Interviewer: How does an antibody hold a surface where an acidic helix lies beside a loop carrying arginine, glycine and serine? That is the problem posed by this site on the endonuclease domain of the canary circovirus replication-associated protein, Rep.

The target sequence is: AAAAKRWCFTLNNYTAEEEAKVRALLPGEFHFAICGKERGEQGTPHLQGFLHFKKKQRLSALKKLLARAHWEKARGSDHDNEEYCSKENDVILTIGEP

The starting antibody Fv is: VH: QVQLQESGPGLVKPSETLSLTCTVSGFSVTSYRLHWVRQAPGKGLEWLGVIRYNRPTIYNTPFTSRLTISVDTSKNQFSLKLSSVTAADTAVYYCARDDRFVIAHWGQGTLVTVSS VL: EIVLTQSPDFQSVTPKEKVTITCRASQSVEISLHWYQQKPDQSPKLLIKHADELESGIPSRFSGSGSGTDFTLTINSLEAEDAATYYCQQTWYYPPTFGQGTKLEIK

Co-folded model of the target and the binder:
Amino acid sequence: AAAAKRWCFTLNNYTAEEEAKVRALLPGEFHFAICGKERGEQGTPHLQGFLHFKKKQRLSALKKLLARAHWEKARGSDHDNEEYCSKENDVILTIGEP
Amino acid sequence: QVQLQESGPGLVKPSETLSLTCTVSGFSVTSYRLHWVRQAPGKGLEWLGVIRYNRPTIYNTPFTSRLTISVDTSKNQFSLKLSSVTAADTAVYYCARDDRFVIAHWGQGTLVTVSS
Amino acid sequence: EIVLTQSPDFQSVTPKEKVTITCRASQSVEISLHWYQQKPDQSPKLLIKHADELESGIPSRFSGSGSGTDFTLTINSLEAEDAATYYCQQTWYYPPTFGQGTKLEIK
């Protein structure tokens, strides 16, 4: 799969261990990163995240980070994604600025 | 199921305030970015501004002194007020909703004519 | 402000032929470029989002391509119902801006 610098993810029914991995992301790896906690329409808890890496990453690297997450190359600007990932006002990670 | 519908006066006198309301169904006004776009007769599309609940409203630069966009969560509506109108403000006005960073759902539009 | 320039402004086309419309941005908008169709007295209808992604319910004869500054909308076998005005829109920068439009007519 092609490498990209900007990725979004959704992780349904996340565990404490998975949340801890997100909270432990290293600031030096990113231009901007954000992750919020949300609930779907059926009440399912999920993480909604956006990562803008300093260096291109392949899906395989992202899967090592959060194997159960659904990863997609990002759409929209860093500002769009900051707004999207914070829409339920429960942000657990912010690195850098959009 | 997602629907947006503009309403308001079709005729406004010069120098007065144009006021429109968009009533939505199938979603909450608090959950999406909501836009106003207009189109003068025979012309192209002009973006006016966007509101996201609990975030600063963003307006297109020429309109920053005259345009107010607001949301009414109790009625599930959002609105546009454009002050000090002239004939140049005659247009079809559309309300619209984002679907992940692109405007995907539009109202039918309402023509507003500015004339004495 | 990002200027989007469409080409051509107007085109008269025979049914079943392939139609190509271009949109050039004054600076890179990455893939945040979208295409709309508008028929007389109707609201715009989203066709292509994010440069090349076909919107649900849109016929597969429509496709989009490009990134950065140069983008193309293709209709690979024109139908009579495709007579309309087509607009590109960028959403990478505020304010979002639209191209001037391309009017397609059927010969």
């Amino acid at each position: 799969a092609a490498a990209a610098k900007r990725w979004c993810f959704t992780l349904n029914n996340y565990t404490a261990e998975e949340e801890a991995k997100v909270r432990a992301l290293l600031p030096g790896e990113f231009h901007f990163a954000i992750c919020g906690k949300e609930r779907g329409e059926q009440g399912t808890p999920h993480l909604q995240g956006f990562l803008h890496f300093k260096k291109k990453q392949r899906l395989s690297a992202l899967k090592k980070l959060l194997a159960r997450a659904h990863w997609e190359k990002a759409r929209g600007s860093d500002h769009d994604n900051e707004e999207y990932c914070s829409k339920e006002n429960d942000v657990i990670l912010t690195i850098g600025e959009p | 199921q997602v629907q947006l519908q503009e309403s308001g006066p079709g005729l406004v006198k010069p120098s007065e305030t144009l006021s429109l309301t968009c009533t939505v169904s199938g979603f909450s006004v608090t959950s999406y970015r909501l836009h106003w776009v207009r189109q003068a007769p025979g012309k192209g599309l002009e973006w006016l501004g966007v509101i996201r609940y609990n975030r600063p409203t963003i307006y297109n630069t020429p309109f920053t002194s005259r345009l107010t966009i607001s949301v009414d969560t109790s009625k599930n509506q959002f609105s546009l007020k454009l002050s000090s109108v002239t004939a140049a403000d005659t247009a079809v006005y559309y309300c619209a909703r984002d679907d992940r960073f692109v405007i995907a759902h539009w109202g039918q539009g309402t023509l507003v004519t500015v004339s004495s | 402000e990002i200027v989007l320039t469409q080409s051509p402004d107007f085109q008269s086309v025979t049914p079943k032929e392939k139609v190509t419309i271009t949109c050039r941005a004054s600076q890179s908008v990455e893939i945040s470029l979208h295409w709309y169709q508008q028929k007389p007295d109707q609201s715009p209808k989203l066709l292509i989002k994010h440069a090349d992604e076909l919107e649900s319910g849109i016929p597969s004869r429509f496709s989009g391509s490009g990134s950065g500054t140069d983008f193309t909308l293709t209709i690979n076998s024109l139908e009579a119902e495709d007579a309309a005005t087509y607009y590109c829109q960028q959403t990478w920068y505020y304010p979002p801006t639209f191209g001037q439009g391309t009017k397609l007519e059927i010969k």

Designer: The complexes are computer models, and every binding outcome is predicted from them rather than measured. HC and LC mark the antibody's heavy and light chains, numbered sequentially along each, and residues without a chain label belong to the target.

At the start, HC Arg33, HC Arg52 and HC Arg55 face the helix bearing Asp80, Glu82 and Glu83. HC Phe101 spans the helix and the neighboring loop, which the light chain meets from Arg75 to Ser77. Each variant is compared with the incumbent, the best design so far.

Interviewer: What does HC Arg33Lys do in CDR-H1?

Designer: It scores about level with the start, which stays the incumbent. Arginine forms salt bridges with Asp80 and Glu83, while lysine reaches only Glu83. The salt bridges from HC Arg52 and HC Arg55 also disappear, so this charged network seems to tolerate some rearrangement.

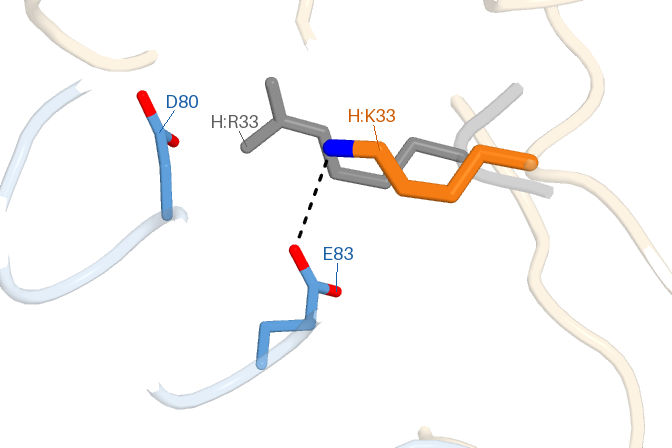
HC Arg33Lys beside target Asp80 and Glu83, with the old side chain gray, the new one orange and target residues blue. The close-ups each come from a single predicted structure, whose polar contacts are dashed; the discussion ignores those that don't recur across predictions.

Interviewer: And HC Arg100Val, in CDR-H3?

Designer: Predicted binding is weaker. Arginine lies against Tyr84 and hydrogen-bonds to it, whereas the short valine only grazes Arg75. Losing hold of Tyr84 is a plausible cause, although other contacts go too, including that of LC Ile31 with Arg75.

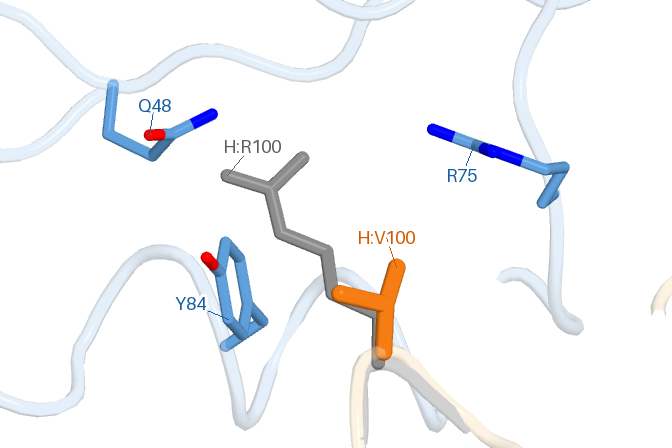
HC Arg100Val with target Gln48, Arg75 and Tyr84.

Interviewer: What about the adjacent mutation, HC Phe101Asn?

Designer: That scores far below the incumbent. The phenyl ring nestles among Arg75, Gly76, Asp80, Asn81 and Tyr84. With a small, polar asparagine, the model finds no reliable arrangement for the complex, suggesting that the ring is an anchor.

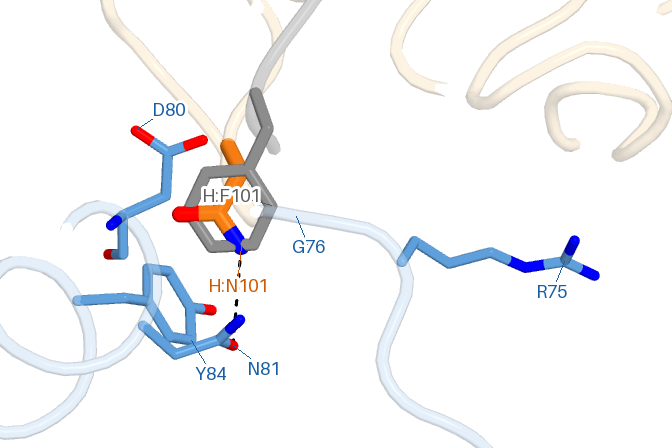
HC Phe101Asn with target Arg75, Gly76, Asp80, Asn81 and Tyr84.

Interviewer: How does LC Trp92Phe fare in CDR-L3?

Designer: It is inferior by the score. Tryptophan covers Arg6, Gly76 and Ser77, but the smaller ring retains only Ser77. A new salt bridge from LC Glu30 to Arg6 apparently cannot make up for the lost coverage.

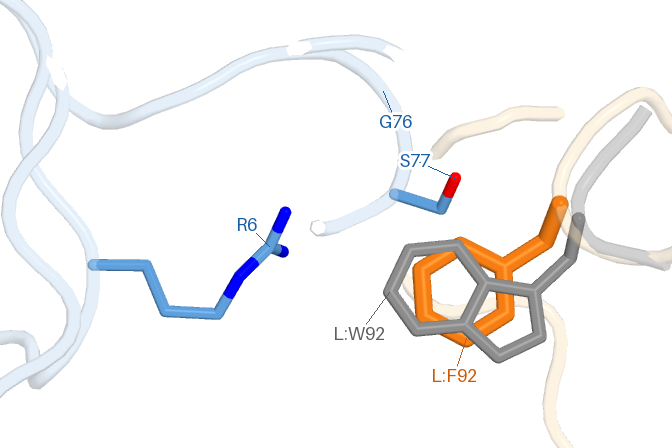
LC Trp92Phe with target Arg6, Gly76 and Ser77.

Interviewer: What happens with HC Arg33Lys + HC Arg55His + HC Arg100Ile?

Designer: Predicted binding is essentially unchanged, and the start stays. Lysine keeps the Glu83 salt bridge, and isoleucine only brushes Tyr84. In CDR-H2, histidine gives up Glu82, Glu83 and Ser86 to rest against Lys87 and hydrogen-bond to its backbone. LC Tyr94 also gains a hydrogen bond to Glu83. Gains may offset losses, but the individual effects cannot be separated.

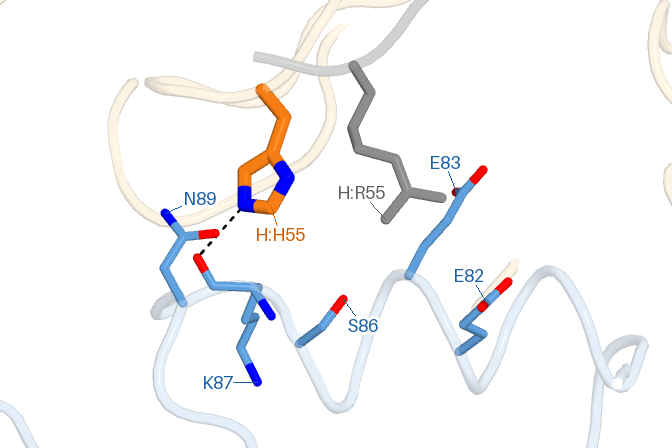
HC Arg55His with target Glu82, Glu83, Ser86, Lys87 and Asn89.

Interviewer: Where does HC Phe101Leu rank?

Designer: It scores far below the incumbent, with no dependable placement on the target. Leucine is hydrophobic but, like asparagine, lacks a ring. The surface between loop and helix probably calls for the breadth and flatness of phenylalanine.

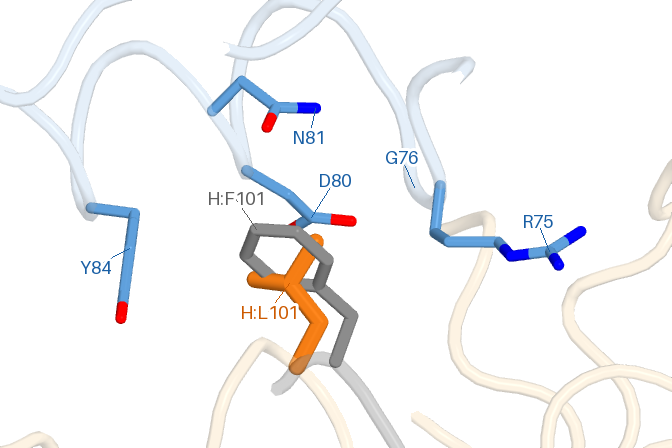
HC Phe101Leu with target Arg75, Gly76, Asp80, Asn81 and Tyr84.

Interviewer: And HC Arg52Lys, in CDR-H2?

Designer: This variant has weaker predicted binding. Arginine lies along Glu83 and Lys87 and forms a salt bridge with Glu83. Lysine still touches Glu83 but makes no bridge, and HC Arg55 loses its hydrogen bond to Ser86. Keeping the charge does not preserve the contacts.

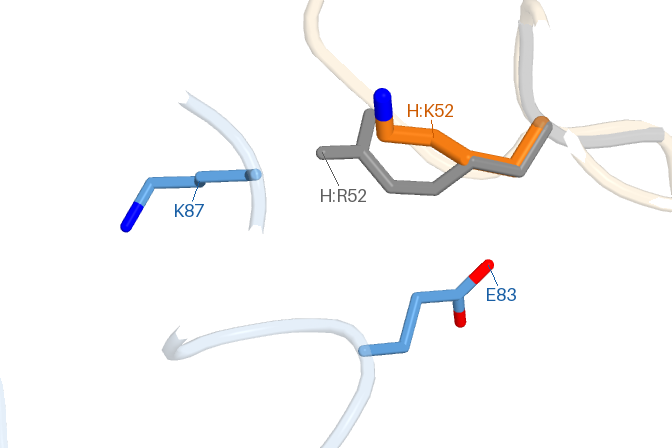
HC Arg52Lys with target Glu83 and Lys87.

Interviewer: What does LC Ser32Asn do in CDR-L1?

Designer: It scores below the incumbent. Serine hardly reaches Gly76, while asparagine hydrogen-bonds to its backbone. However, LC Ile31 loses contact with Arg75, and HC Arg52 loses its Glu83 salt bridge. Accommodating the larger side chain may cost more than the new bond returns.

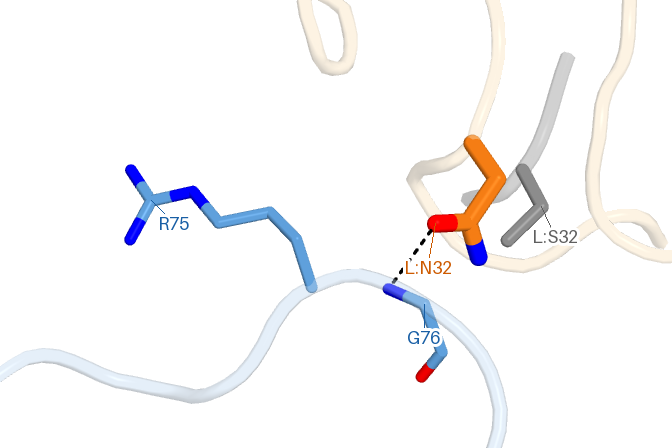
LC Ser32Asn with target Arg75 and Gly76.

Interviewer: How about HC Arg52Ser?

Designer: It is roughly tied with the incumbent and is not carried forward. Serine gives up Lys87 but hydrogen-bonds to Glu83, while LC Trp92 loses contact with Arg6. Set beside lysine, this suggests that a well-placed polar group can serve better here than charge alone.

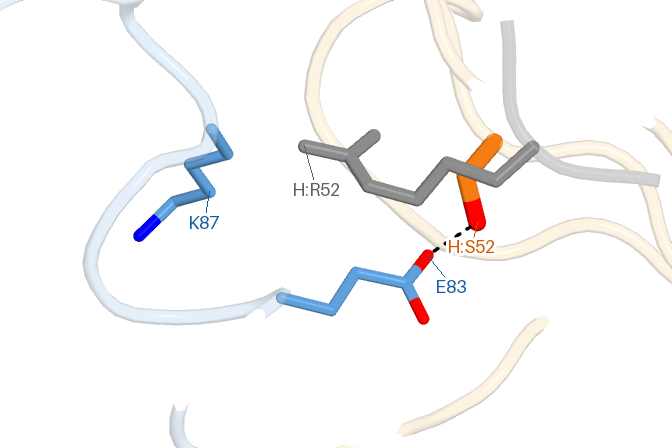
HC Arg52Ser with target Glu83 and Lys87.

Interviewer: What comes of HC Arg100Ser + HC Phe101Leu + LC Trp92Phe?

Designer: Predicted binding is much weaker, and the complex is too uncertain to assign contacts. The leucine and phenylalanine mutations each score below the start alone, so shrinking both aromatic side chains could explain this. The serine's share is unknown.

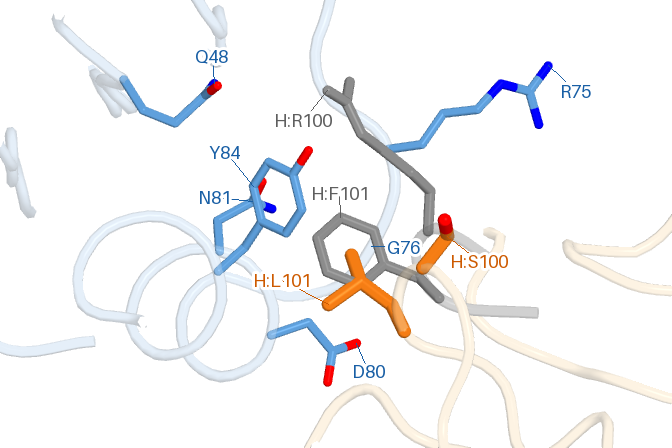
HC Arg100Ser + HC Phe101Leu with target Gln48, Arg75, Gly76, Asp80, Asn81 and Tyr84.

Interviewer: And LC Pro96Arg, in CDR-L3?

Designer: It scores above the start and becomes the incumbent. Proline has no lasting contact with the target, whereas arginine reaches Asp80 and forms a salt bridge. Engaging that acid from the light chain probably explains the gain, even though HC Arg52 loses its bridge to Glu83.

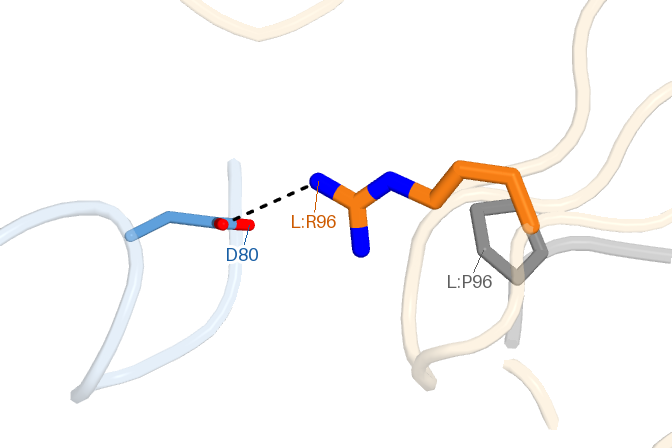
LC Pro96Arg with target Asp80.

Interviewer: On that background, what does LC Thr91Tyr do?

Designer: It is greatly inferior by the score. This CDR-L3 threonine sits just within reach of Asp80, and tyrosine leaves no trustworthy model of the complex. There may be too little room for a large ring, though no contacts are available to confirm that.

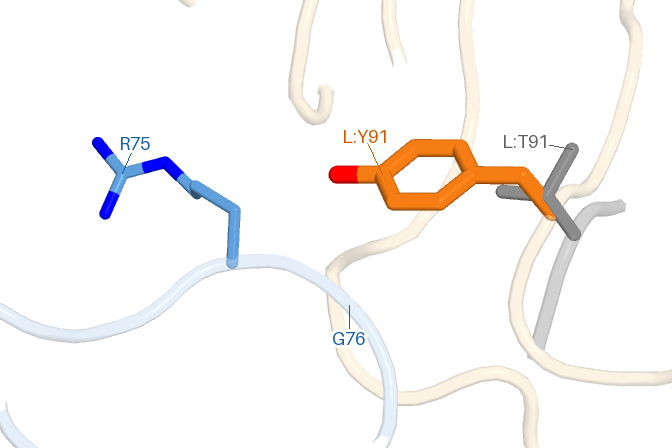
LC Thr91Tyr with target Arg75 and Gly76.

Interviewer: What about HC Arg55His as a single mutation?

Designer: Predicted binding is stronger, so it joins LC Arg96 in the incumbent. Arginine's Glu82 salt bridge and Ser86 hydrogen bond go. Histidine fits against Glu83 and Lys87, hydrogen-bonding to the former and to the backbone of the latter, and HC Arg52 regains its Glu83 bridge. A compact polar ring seems to suit this end of the helix.

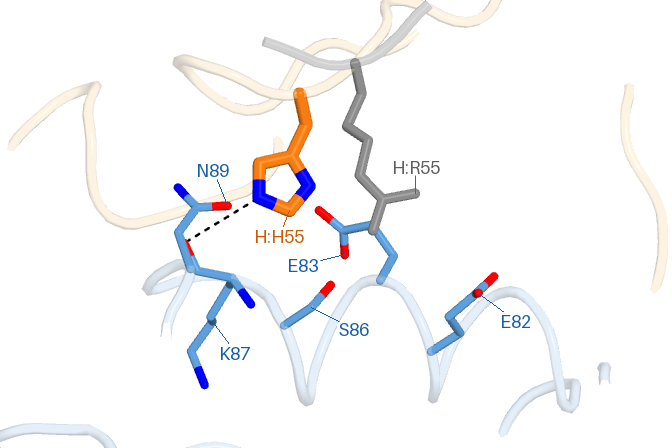
HC Arg55His with target Glu82, Glu83, Ser86, Lys87 and Asn89.

Interviewer: How does HC His55Arg + HC Arg100Pro + LC Tyr94Phe compare?

Designer: It is slightly superior by the score, and all three mutations carry forward. The restored arginine trades histidine's contacts for a hydrogen bond to Ser86. Proline rests against Tyr84 as HC Arg100 does in the previous incumbent, and phenylalanine in CDR-L3 skims Asp80 just like tyrosine. These contacts do not explain the small gain, and no single mutation can take the credit.

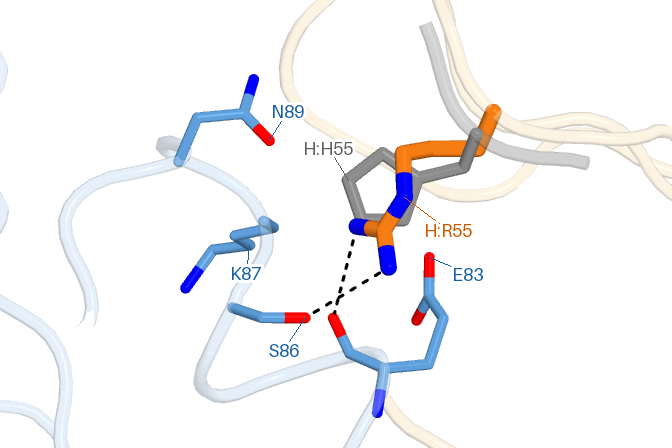
HC His55Arg with target Glu83, Ser86, Lys87 and Asn89.

Interviewer: And LC Trp92Thr?

Designer: That scores far below the new incumbent. Threonine makes only glancing contact with Arg6, Gly76 and Ser77, the patch that tryptophan covers, and the heavy chain's contacts along the helix shift. As with phenylalanine here, the likely problem is too little surface to span the patch.

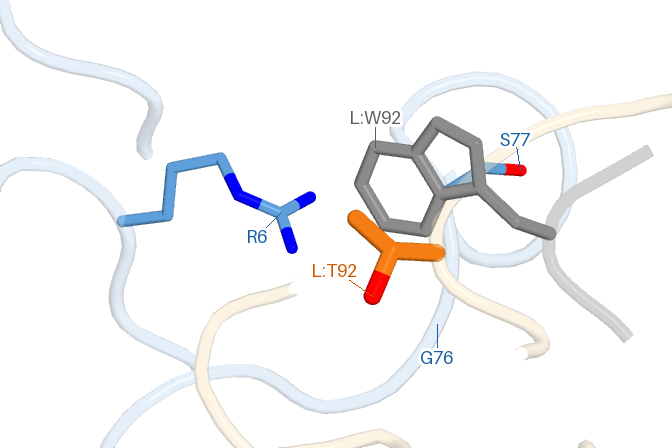
LC Trp92Thr with target Arg6, Gly76 and Ser77.

Interviewer: What is the outcome for HC Arg33Lys + LC His50Gln + LC Phe94Ala?

Designer: Much weaker predicted binding. Lysine keeps the bridges to Asp80 and Glu83, glutamine in CDR-L2 still lies against Arg75, and alanine loses only a faint touch on Asp80. Elsewhere, though, LC Arg96 loses its Asp80 bridge, and LC Lys49 comes close to the similarly charged Arg75. These indirect changes may be responsible, but they cannot be pinned on one mutation.

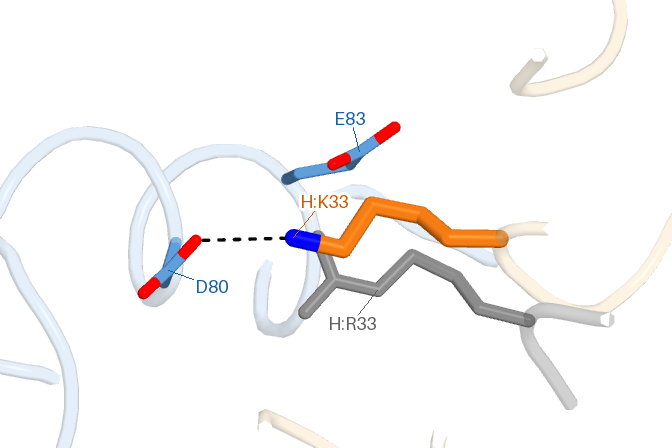
HC Arg33Lys with target Asp80 and Glu83.

Interviewer: How about HC Arg33His + HC Arg52Gln + LC Ile31Tyr?

Designer: By the score it is far inferior, and its position on the target is unresolved. It removes arginines that pair with Asp80 and Glu83 while enlarging a CDR-L1 side chain beside Arg75. Lost charge, crowding or both could be involved.

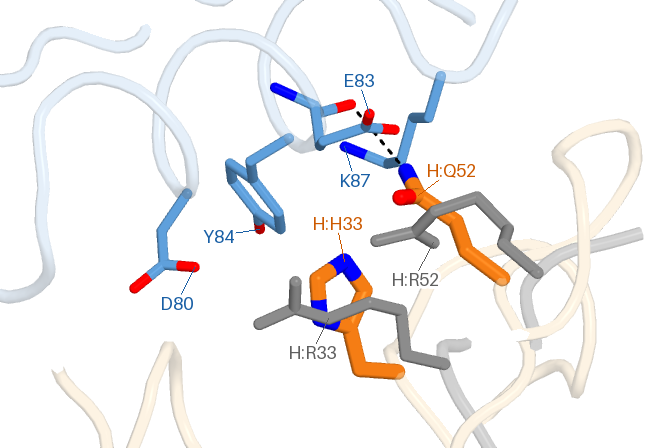
HC Arg33His + HC Arg52Gln with target Asp80, Glu83, Tyr84 and Lys87.

Interviewer: And HC Tyr53Arg + LC Trp92Phe + LC Phe94Trp?

Designer: Predicted binding is far weaker. The new CDR-H2 arginine only grazes Lys87 and Glu88, where tyrosine has no steady contact, and LC Trp94 scarcely meets Asp80. LC Phe92 again keeps Ser77 but loses Arg6 and Gly76. That fits its result alone, although the other mutations may add to the drop.

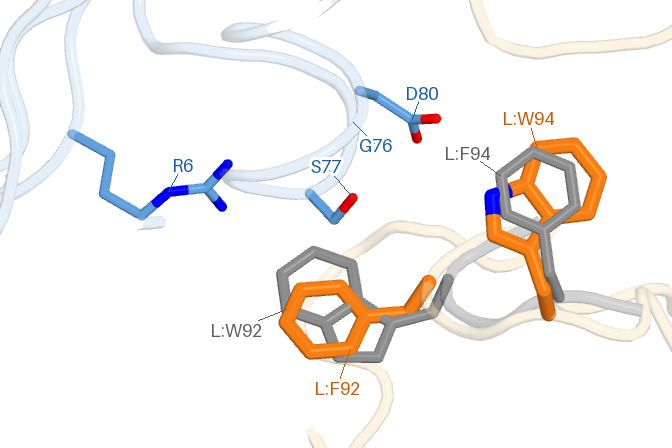
LC Trp92Phe + LC Phe94Trp with target Arg6, Gly76, Ser77 and Asp80.

Interviewer: What does HC Leu34Ser do in CDR-H1?

Designer: It scores about the same, so the incumbent stays. Neither side chain makes a steady contact with the target. HC Arg55 settles against Ser86, with no evident benefit.

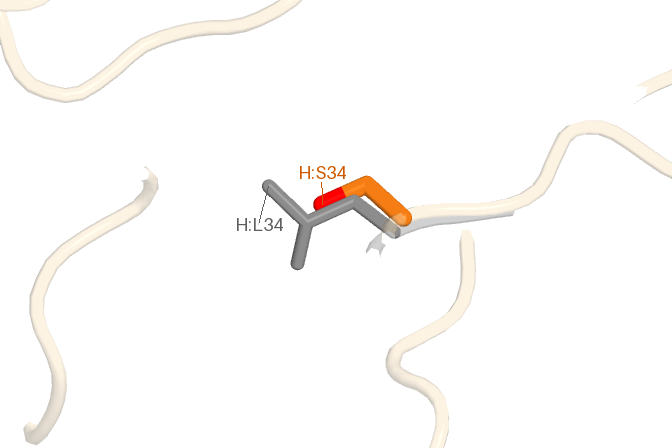
HC Leu34Ser, with no target residue close enough to be drawn.

Interviewer: Which design ranks highest overall?

Designer: The one carrying HC Arg100Pro + LC Tyr94Phe + LC Pro96Arg. It scores far above the start, and its interface is modeled with confidence.

Its sequence is: VH: QVQLQESGPGLVKPSETLSLTCTVSGFSVTSYRLHWVRQAPGKGLEWLGVIRYNRPTIYNTPFTSRLTISVDTSKNQFSLKLSSVTAADTAVYYCARDDPFVIAHWGQGTLVTVSS VL: EIVLTQSPDFQSVTPKEKVTITCRASQSVEISLHWYQQKPDQSPKLLIKHADELESGIPSRFSGSGSGTDFTLTINSLEAEDAATYYCQQTWYFPRTFGQGTKLEIK

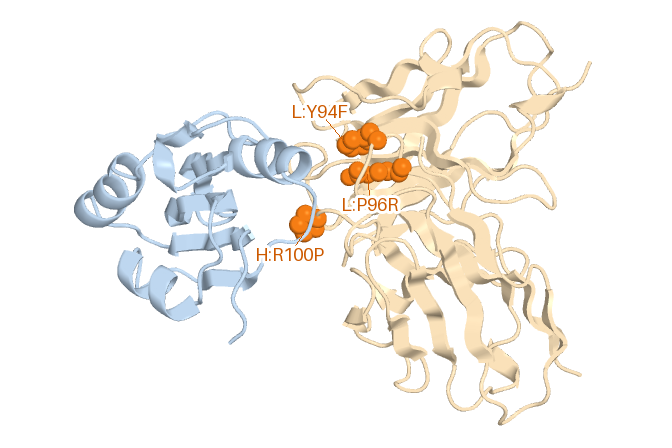
The whole final complex, with the target pale blue, the binder pale orange and the side chains that differ from the start as orange spheres.

Interviewer: So what does this target want from a binder?

Designer: The predictions favor broad aromatic side chains at two places: HC Phe101 between the Arg75 loop and the helix, and LC Trp92 across Arg6, Gly76 and Ser77. They also favor positive charge facing the helix's acids, with LC Arg96 at Asp80 and HC Arg33 at Asp80 and Glu83. Around Arg75, the best design keeps LC Ile31, LC His50 and a salt bridge from LC Glu53, though no variant isolates their contributions.

Other positions allow some choice. HC position 52 accepts arginine or serine near Glu83 more readily than lysine. At HC position 55, histidine is favored in the direct comparison, although the best design has arginine. HC position 100 can meet Tyr84 with arginine or proline, the latter seen only in combination.

The predictions argue against shrinking either aromatic anchor, putting valine at HC position 100, or enlarging LC Thr91 to tyrosine or LC Ser32 to asparagine. They favor judging each mutation by the whole interface, since a conserved charge or an added hydrogen bond can still come with weaker predicted binding.